# Designing a nanobody against PqqD

The target is pyrroloquinoline quinone biosynthesis protein PqqD from Planctomycetota, or possibly one domain of it.

Target sequence: MEINEDFVPATKECIELEELDDGCILYNTEKDEVHSLNITAASIWSCCDGKHSIKEIATIVEECFETRSKLVLEDVLIIVKDFIKKELLKP

Starting nanobody, numbered sequentially along the chain: QLQLVESGGGLVQAGGSMRLSCAASGFTDDYAAGWHRQAPGKQRELVAKIYDDLTFYDDSVKGRFTISRDNTKNTVYLQMNSLKVEDTAVYYCAARGIYSPPFQWYWGQGTQVTVSS

Here is the predicted structure of the unmutated complex.
């Protein structure tokens, strides 16, 4: 599935989250699969609410980590693509 | 062991073409791959990056350079066309786990590309 900065990701309801000191663990109850996310990916995950585009998520991440870079937008795209490949997002 | 081995650098005339290759091994997680370059007296800069079907290019090389990846060979390529003297630099193959911090790249040794007029 192709995506761009206007894509609006939303998490599936079947994904359970457990917070850790430096990230989170996602449990896909439908597939019985576990995924570990670092703090950056966990932050992106928390923004995948069906209300924020990738561009908007990148702005939130830039503010959260006090960085301003085109590279943040690219990393959000990459991480959201990974979520799609792992079947963690709604169609 | 994470390893990145570059090949394909050398001397080329302006307007010419060159292809760089990078063999990657030892990654246990999914990773983004890329090429960076460092010209004399300049900071190292990202040239191109690839993850799955997503490609990203520095503005200075858009339309002239193409990054690609052959997952069956774990090899990343940089096709450089319409080369300019300004493209002269050491080119580094780089890889980063997709959950690594944005600036935490693992680097190869680099290969010199020299563009003569």
């Amino acid at each position: 599935m192709e995506i761009n900065e206007d894509f609006v990701p939303a998490t599936k309801e079947c994904i359970e989250l457990e917070e850790l000191d430096d990230g989170c663990i996602l449990y896909n109850t439908e597939k019985d699969e576990v995924h570990s996310l670092n703090i950056t990916a966990a932050s992106i995950w928390s923004c995948c609410d069906g209300k924020h585009s990738i561009k908007e998520i990148a702005t939130i991440v830039e503010e959260c980590f006090e960085t301003r870079s085109k590279l943040v937008l690219e990393d959000v795209l990459i991480i959201v693509k990974d979520f799609i490949k792992k079947e963690l997002l709604k169609p | 062991q994470l390893q990145l081995v570059e090949s394909g650098g050398g001397l080329v005339q302006a307007g010419g073409s060159m292809r760089l290759s990078c063999a990657a091994s030892g990654f246990t997680d999914d990773y983004a791959a890329g090429w960076h370059r460092q010209a004399p007296g300049k900071q190292r800069e990202l040239v191109a990056k690839i993850y799955d079907d997503l490609t990203f290019y520095d503005d200075s090389v858009k339309g002239r350079f193409t990054i690609s990846r052959d997952n069956t060979k774990n090899t990343v390529y940089l096709q450089m066309n319409s080369l300019k003297v300004e493209d002269t630099a050491v080119y580094y193959c780089a890889a980063r786990g997709i959950y690594s911090p944005p600036f935490q790249w693992y680097w190869g040794q680099g290969t010199q590309v020299t563009v003569s007029s």

Every structure and outcome here comes from computational prediction, and binding has not been measured.

## Y51F, P102D and F103N

The binder's Tyr51 rests on target Ile78 and Lys81, while in CDR3 Pro102 grazes target Asp75 and Phe103 meets Leu71. What happens with Y51F, P102D and F103N?

Predicted affinity increases, and this mutant becomes the incumbent, the design that further mutations build on. Phe51 keeps both partners and adds target Asp82, Asp102 sits near the like-charged Asp75, and Asn103 makes no lasting contact. These mixed changes do not clearly explain the gain.

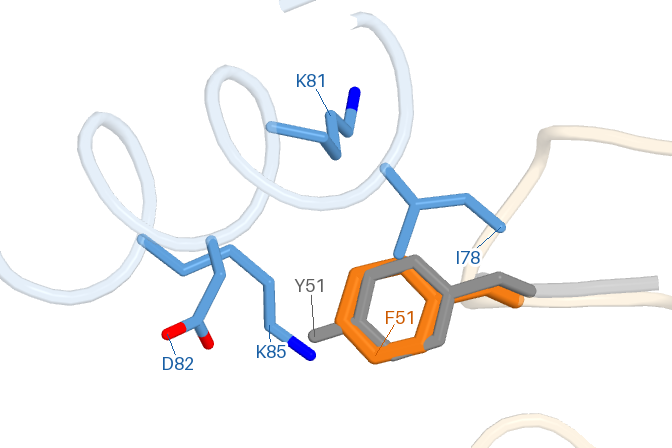
Y51F beside target Ile78, Lys81 and Asp82, with the old side chain gray, the new one orange and target residues blue. Each close-up shows one of several predicted models, with close polar atoms joined by dashes; some don't hold up in repeat predictions, and the text doesn't count them.

## F51N, F56Y and Y99D

In CDR2, Phe51 and Phe56 cover the target helix around Ile78. In CDR3, Tyr99 lies against target Leu37, Ala41 and Ile79 and hydrogen-bonds to Asn38 and Asp82. How do F51N, F56Y and Y99D fare?

They are predicted to be strongly deleterious, leaving no reliable binding pose. Replacing two rings with small polar groups probably removes important nonpolar contact.

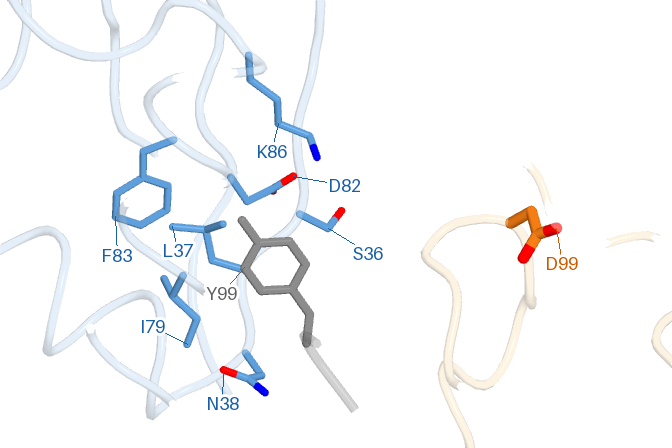
Y99D overlaid on the incumbent's pose, near target Leu37, Asn38, Ile79 and Asp82.

## D53S, L54V and S100R

Binder Asp53 pairs with target Lys81, Leu54 touches Leu77, Ile78 and Lys81, and Ser100 has a backbone hydrogen bond to Asn38. What follows from D53S, L54V and S100R?

Predicted affinity decreases sharply, and the binder's placement becomes uncertain. A lost salt bridge, a shorter hydrophobic side chain or the bulky arginine could each contribute.

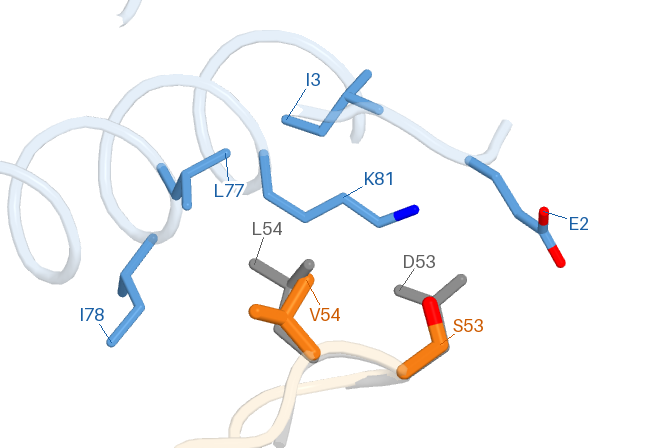
L54V and D53S overlaid on the incumbent's pose, near target Leu77, Ile78 and Lys81.

## D29F, K49S and S100T

Asp29 in CDR1 brushes target Lys85, Lys49 in CDR2 forms a salt bridge with target Glu74, and binder Ser100 bonds to Asn38. What do D29F, K49S and S100T do?

They are predicted to weaken binding greatly. Phe29 has no stable partner, Ser49 scarcely reaches Glu74, and Thr100 keeps the backbone bond. The missing salt bridge is the likeliest cause.

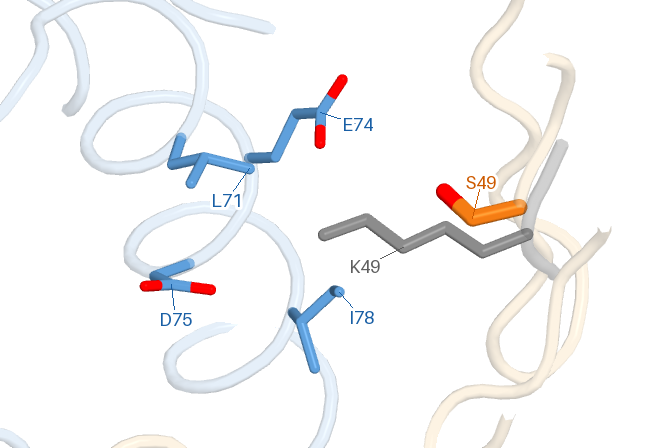
K49S with target Leu71, Glu74, Asp75 and Ile78.

## D30G and F51Y

Asp30 in CDR1 pairs with target Lys86 but lies near the negative Asp82, which binder Phe51 also touches. Where do D30G and F51Y lead?

The pair is predicted to be neutral, so the incumbent stays. Gly30 loses contact, while Tyr51 adds target Lys85 and a hydrogen bond to Asp82. The effects may cancel, or both may be small.

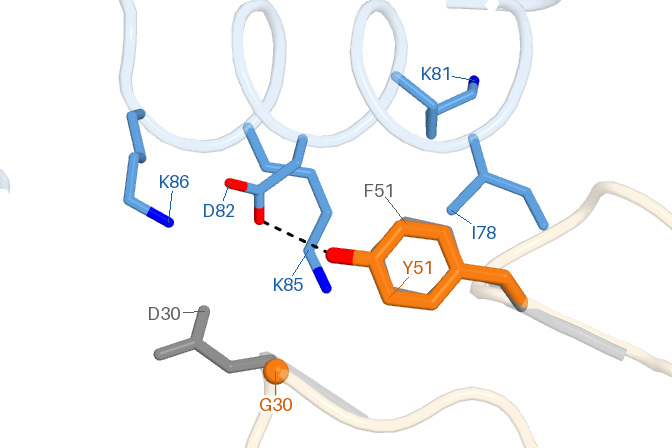
F51Y and D30G with target Asp82, Lys85 and Lys86.

## F51R, D52V and L54F

Binder Phe51 and Leu54 share target Ile78 and Lys81, and Asp52 forms salt bridges with Lys81 and Lys85. How does the design respond to F51R, D52V and L54F?

The calculation heavily disfavors this mutant and finds no dependable pose. Adding a positive charge and removing a negative one plausibly suits these lysines poorly.

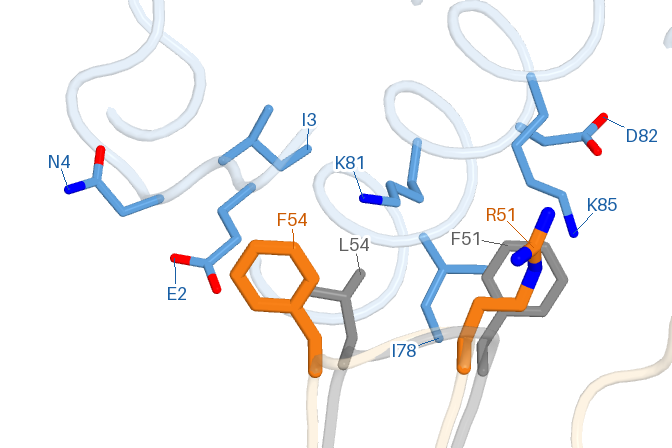
L54F and F51R overlaid on the incumbent's pose, near target Ile78, Lys81 and Lys85.

## R96F and S100T

In CDR3, Arg96 forms a salt bridge with target Asp75, and Ser100 bonds to target Asn38. What is the effect of R96F and S100T?

Predicted affinity is essentially unchanged, and neither mutation is kept. Phe96 makes no persistent contact and Thr100 only skims Asn38, so the Arg96 bridge appears dispensable. Tolerance of Thr100 here also strengthens the earlier suspicion of K49S.

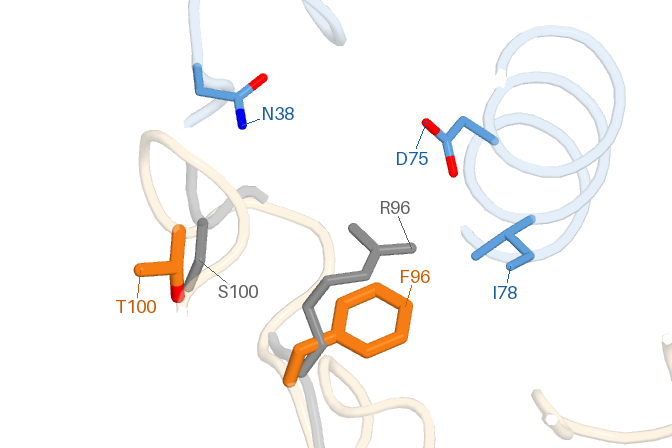
R96F and S100T with target Asn38, Asp75 and Ile78.

## D29G, F51Y and F56R

Binder Asp29 grazes target Lys85, Phe51 covers Ile78, Lys81 and Asp82, and Phe56 lies on Glu74, Leu77 and Ile78. What comes of D29G, F51Y and F56R?

They are predicted to diminish binding markedly. Gly29 has no partner and Tyr51 hydrogen-bonds to Asp82. Arg56 pairs with Glu74 but leaves Leu77 and Ile78 and approaches the target's positive Lys70. Since Tyr51 is tolerated alongside D30G, losing the Phe56 ring is a likelier explanation.

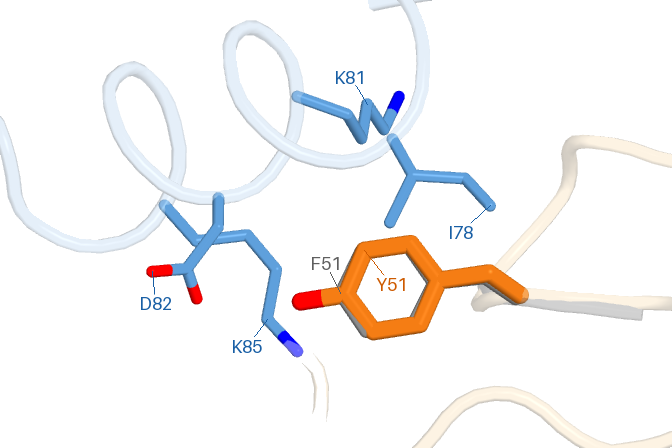
F51Y with target Ile78, Lys81, Asp82 and Lys85.

## D52Y and Y99G

Binder Asp52 engages target Lys81 and Lys85, while Tyr99 spans from target Leu37 to Asp82. What results from D52Y and Y99G?

Predicted affinity decreases steeply, with no trustworthy pose. Glycine presumably leaves the tyrosine's site empty, and Tyr52 offers the lysines no opposite charge.

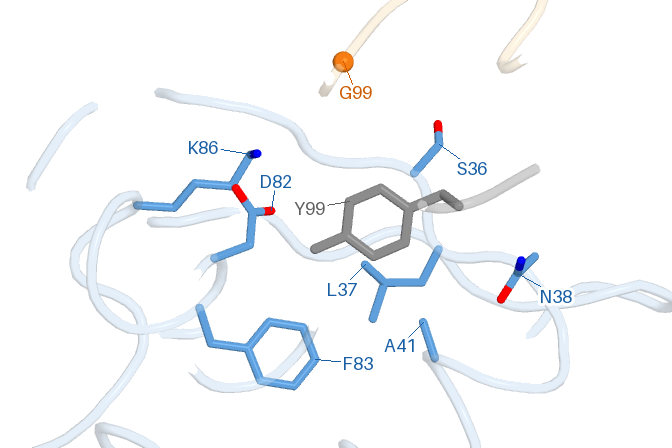
Y99G overlaid on the incumbent's pose, near target Leu37, Asn38, Ala41 and Asp82.

## D53Y and Y57D

In CDR2, Asp53 pairs with target Lys81 close to Glu2, and Tyr57 just reaches target Lys70. How do D53Y and Y57D perform?

They are strongly disfavored by the calculation, and the binding geometry is unresolved. Loss of the Lys81 bridge may matter, although Y57D could also be responsible.

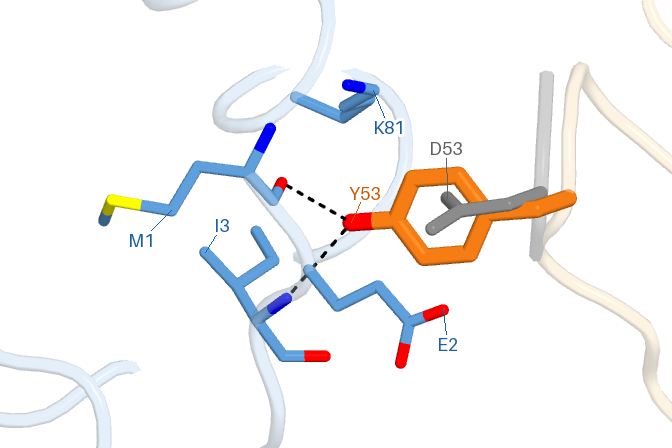
D53Y with target Met1, Glu2, Ile3 and Lys81.

## F51H, D53N and Y99N

Binder Phe51 and Tyr99 touch target Ile78 and Ile79 respectively, and Asp53 pairs with Lys81. What changes with F51H, D53N and Y99N?

The mutant is predicted to weaken binding severely and cannot be placed with confidence. The new side chains can all hydrogen-bond, but that seems a poor substitute for hydrophobic surface and charge.

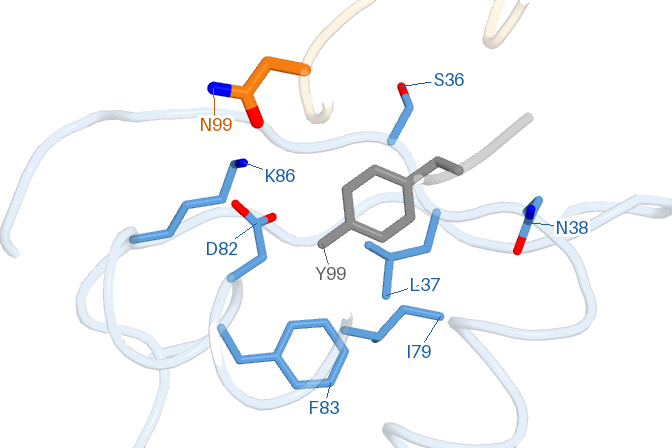
Y99N overlaid on the incumbent's pose, near target Leu37, Asn38, Ile79 and Asp82.

## D29Y, F51L and D102S

Binder Asp29 brushes target Lys85, Phe51 rests on the helix at Ile78, and Asp102 sits near the negative Asp75. What do D29Y, F51L and D102S bring?

They are predicted to be highly deleterious, and no clear pose emerges. Leucine may fit the helix less well than a flat ring, but the contacts do not settle the cause.

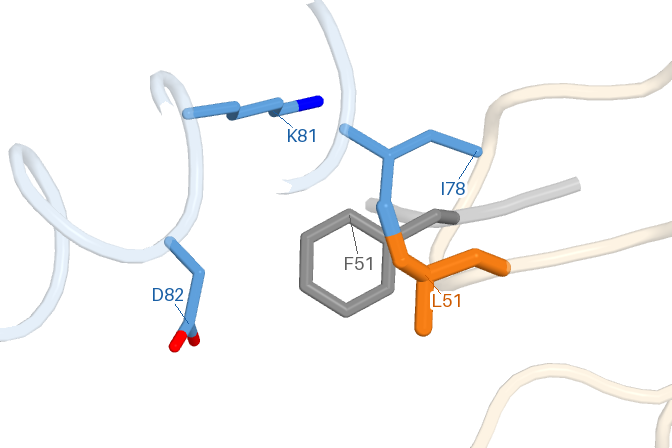
F51L with target Ile78, Lys81 and Asp82.

## D30K and D52E

Binder Asp30 pairs with target Lys86, and Asp52 with Lys81 and Lys85. How do D30K and D52E compare with the incumbent?

Predicted affinity decreases greatly, and the pose is unreliable. Lys30 may be repelled by the target lysines, or the longer Glu52 may misplace its charge.

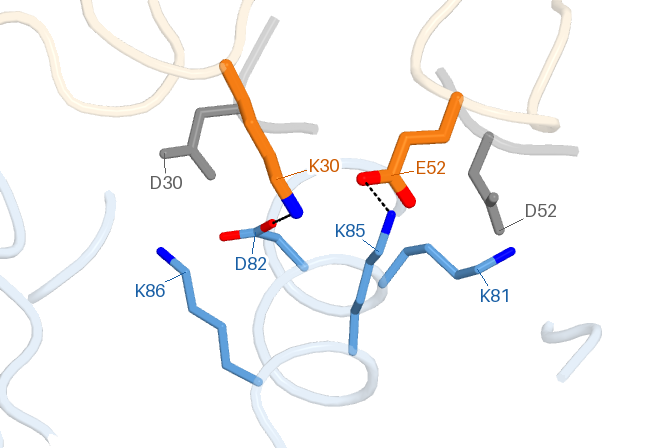
D52E and D30K with target Lys81, Asp82, Lys85 and Lys86.

## F51N, D53N and F56H

Binder Phe51 and Phe56 both touch target Ile78, while Asp53 pairs with Lys81. What happens under F51N, D53N and F56H?

The calculation strongly disfavors them and gives no convincing placement. Making both rings' positions more polar while removing a charge probably erodes CDR2's fit to the helix.

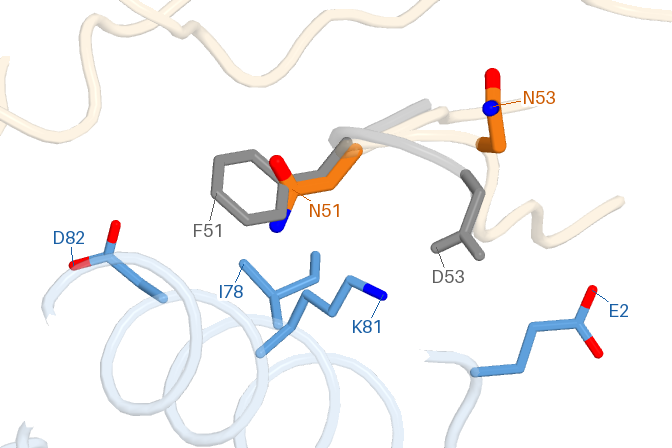
F51N and D53N overlaid on the incumbent's pose, near target Glu2, Ile78, Lys81 and Asp82.

## F51A, Y99V and D102G

Binder Phe51 and Tyr99 both reach target Asp82 and nearby isoleucines, and Asp102 neighbors Asp75. How do F51A, Y99V and D102G turn out?

They are predicted to diminish binding drastically, leaving the pose in doubt. Alanine and valine are nonpolar but probably too small to stand in for the rings.

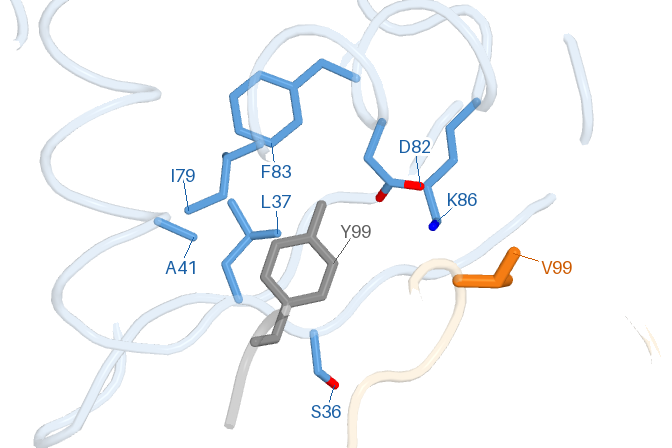
Y99V overlaid on the incumbent's pose, near target Leu37, Ala41, Ile79 and Asp82.

## D30T and A33L

In CDR1, Asp30 pairs with target Lys86 near Asp82, and Ala33 has no regular target contact. What follows from D30T and A33L?

They are predicted to boost binding, and this mutant becomes the incumbent. Thr30 lightly touches Asp82 and Lys86, while Leu33 has no stable partner either. Relief of repulsion from Asp82 might help, yet the neutral mutant carrying D30G also removes that charge. Threonine itself or an indirect effect of Leu33 on loop shape may matter, and the two cannot be separated here.

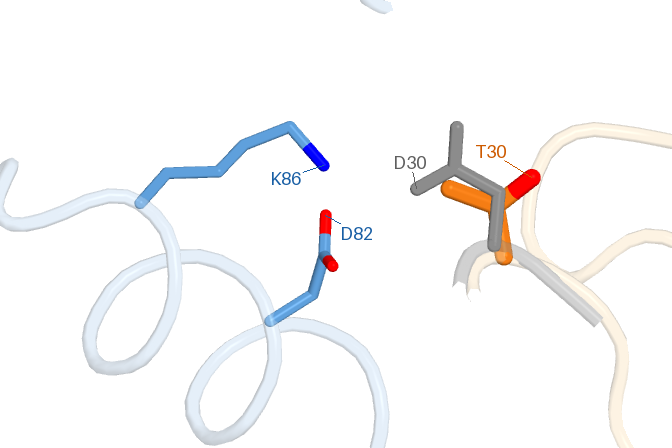
D30T with target Asp82 and Lys86.

## F51Y and F56R

In the new incumbent, Phe51 still meets target Ile78, Lys81 and Asp82, and Phe56 meets Glu74, Leu77 and Ile78. What do F51Y and F56R do here?

They are predicted to weaken binding substantially. Tyr51 hydrogen-bonds to Asp82 but lies only against Ile78, and Arg56 moves to target Val72. Binder Lys49 trades Glu74 for Asp75, and Tyr99 loses its packing against Asn38. Removing the Phe56 ring seems to shift the wider interface.

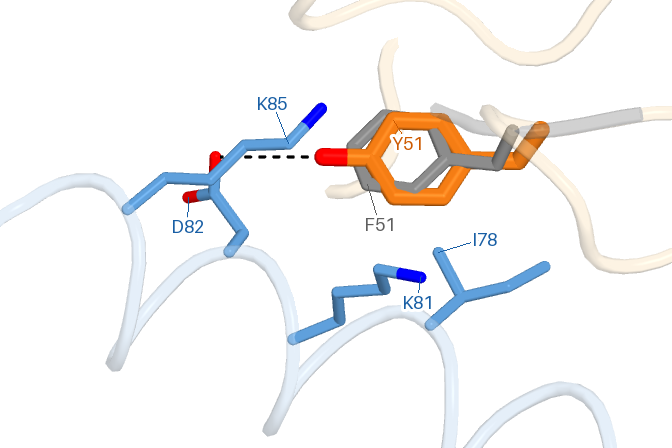
F51Y beside target Ile78, Lys81, Asp82 and Lys85.

## F51H and Y99S

Binder Phe51 sits on the target helix, and Tyr99 nestles among target Leu37, Ala41 and Ile79. How do F51H and Y99S fare?

The pair is predicted to be very deleterious, with no well-defined pose. Lost hydrophobic contact at one or both sites is again the likely reason.

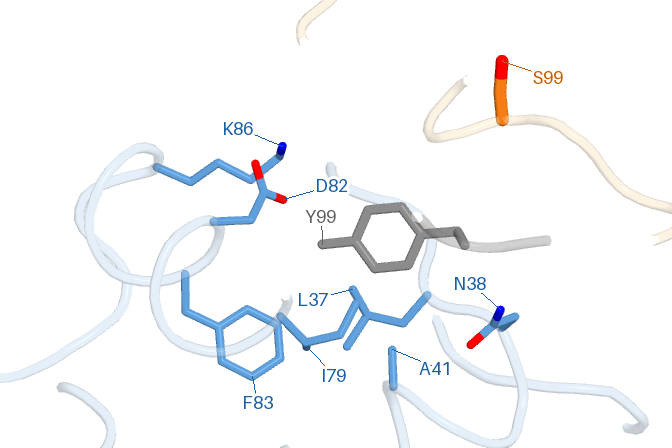
Y99S overlaid on the incumbent's pose, near target Leu37, Ala41, Ile79 and Asp82.

## The resulting design

The best design carries D30T, A33L, Y51F, P102D and F103N, and its predicted affinity is far above that of the starting nanobody, with a confidently modelled interface.

Final sequence: QLQLVESGGGLVQAGGSMRLSCAASGFTDTYALGWHRQAPGKQRELVAKIFDDLTFYDDSVKGRFTISRDNTKNTVYLQMNSLKVEDTAVYYCAARGIYSPDNQWYWGQGTQVTVSS

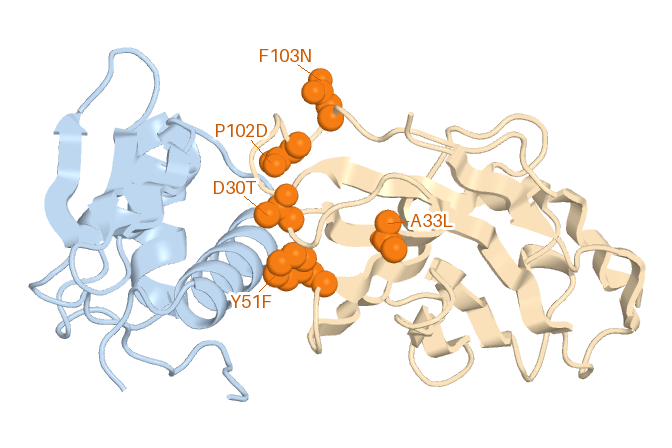
The final complex, with the target pale blue, the binder pale orange and side chains that differ from the start as orange spheres.

## What PqqD wants from a binder

The predictions favor hydrophobic cover on the target helix around Ile78, supplied by binder Phe51, Leu54, Phe56 and the never-mutated Ile98. Position 51 accepts phenylalanine or tyrosine. They also favor binder Tyr99, which fits against target Leu37, Ala41 and Ile79 while hydrogen-bonding to Asn38 and Asp82.

Around this core, the calculation prefers complementary charges: binder Lys49 against target Glu74, and binder Asp52 and Asp53 against target Lys85 and Lys81. In the binder's CDR1, Thr30 and Leu33 are favored together, while Arg96 in CDR3 appears replaceable.

The predictions argue against small or charged replacements for the binder's core rings, removing the charges at 49, 52 and 53, and adding positive charge near the target's lysines. Because every mutant combines mutations, each of these preferences is an inference from the overall pattern.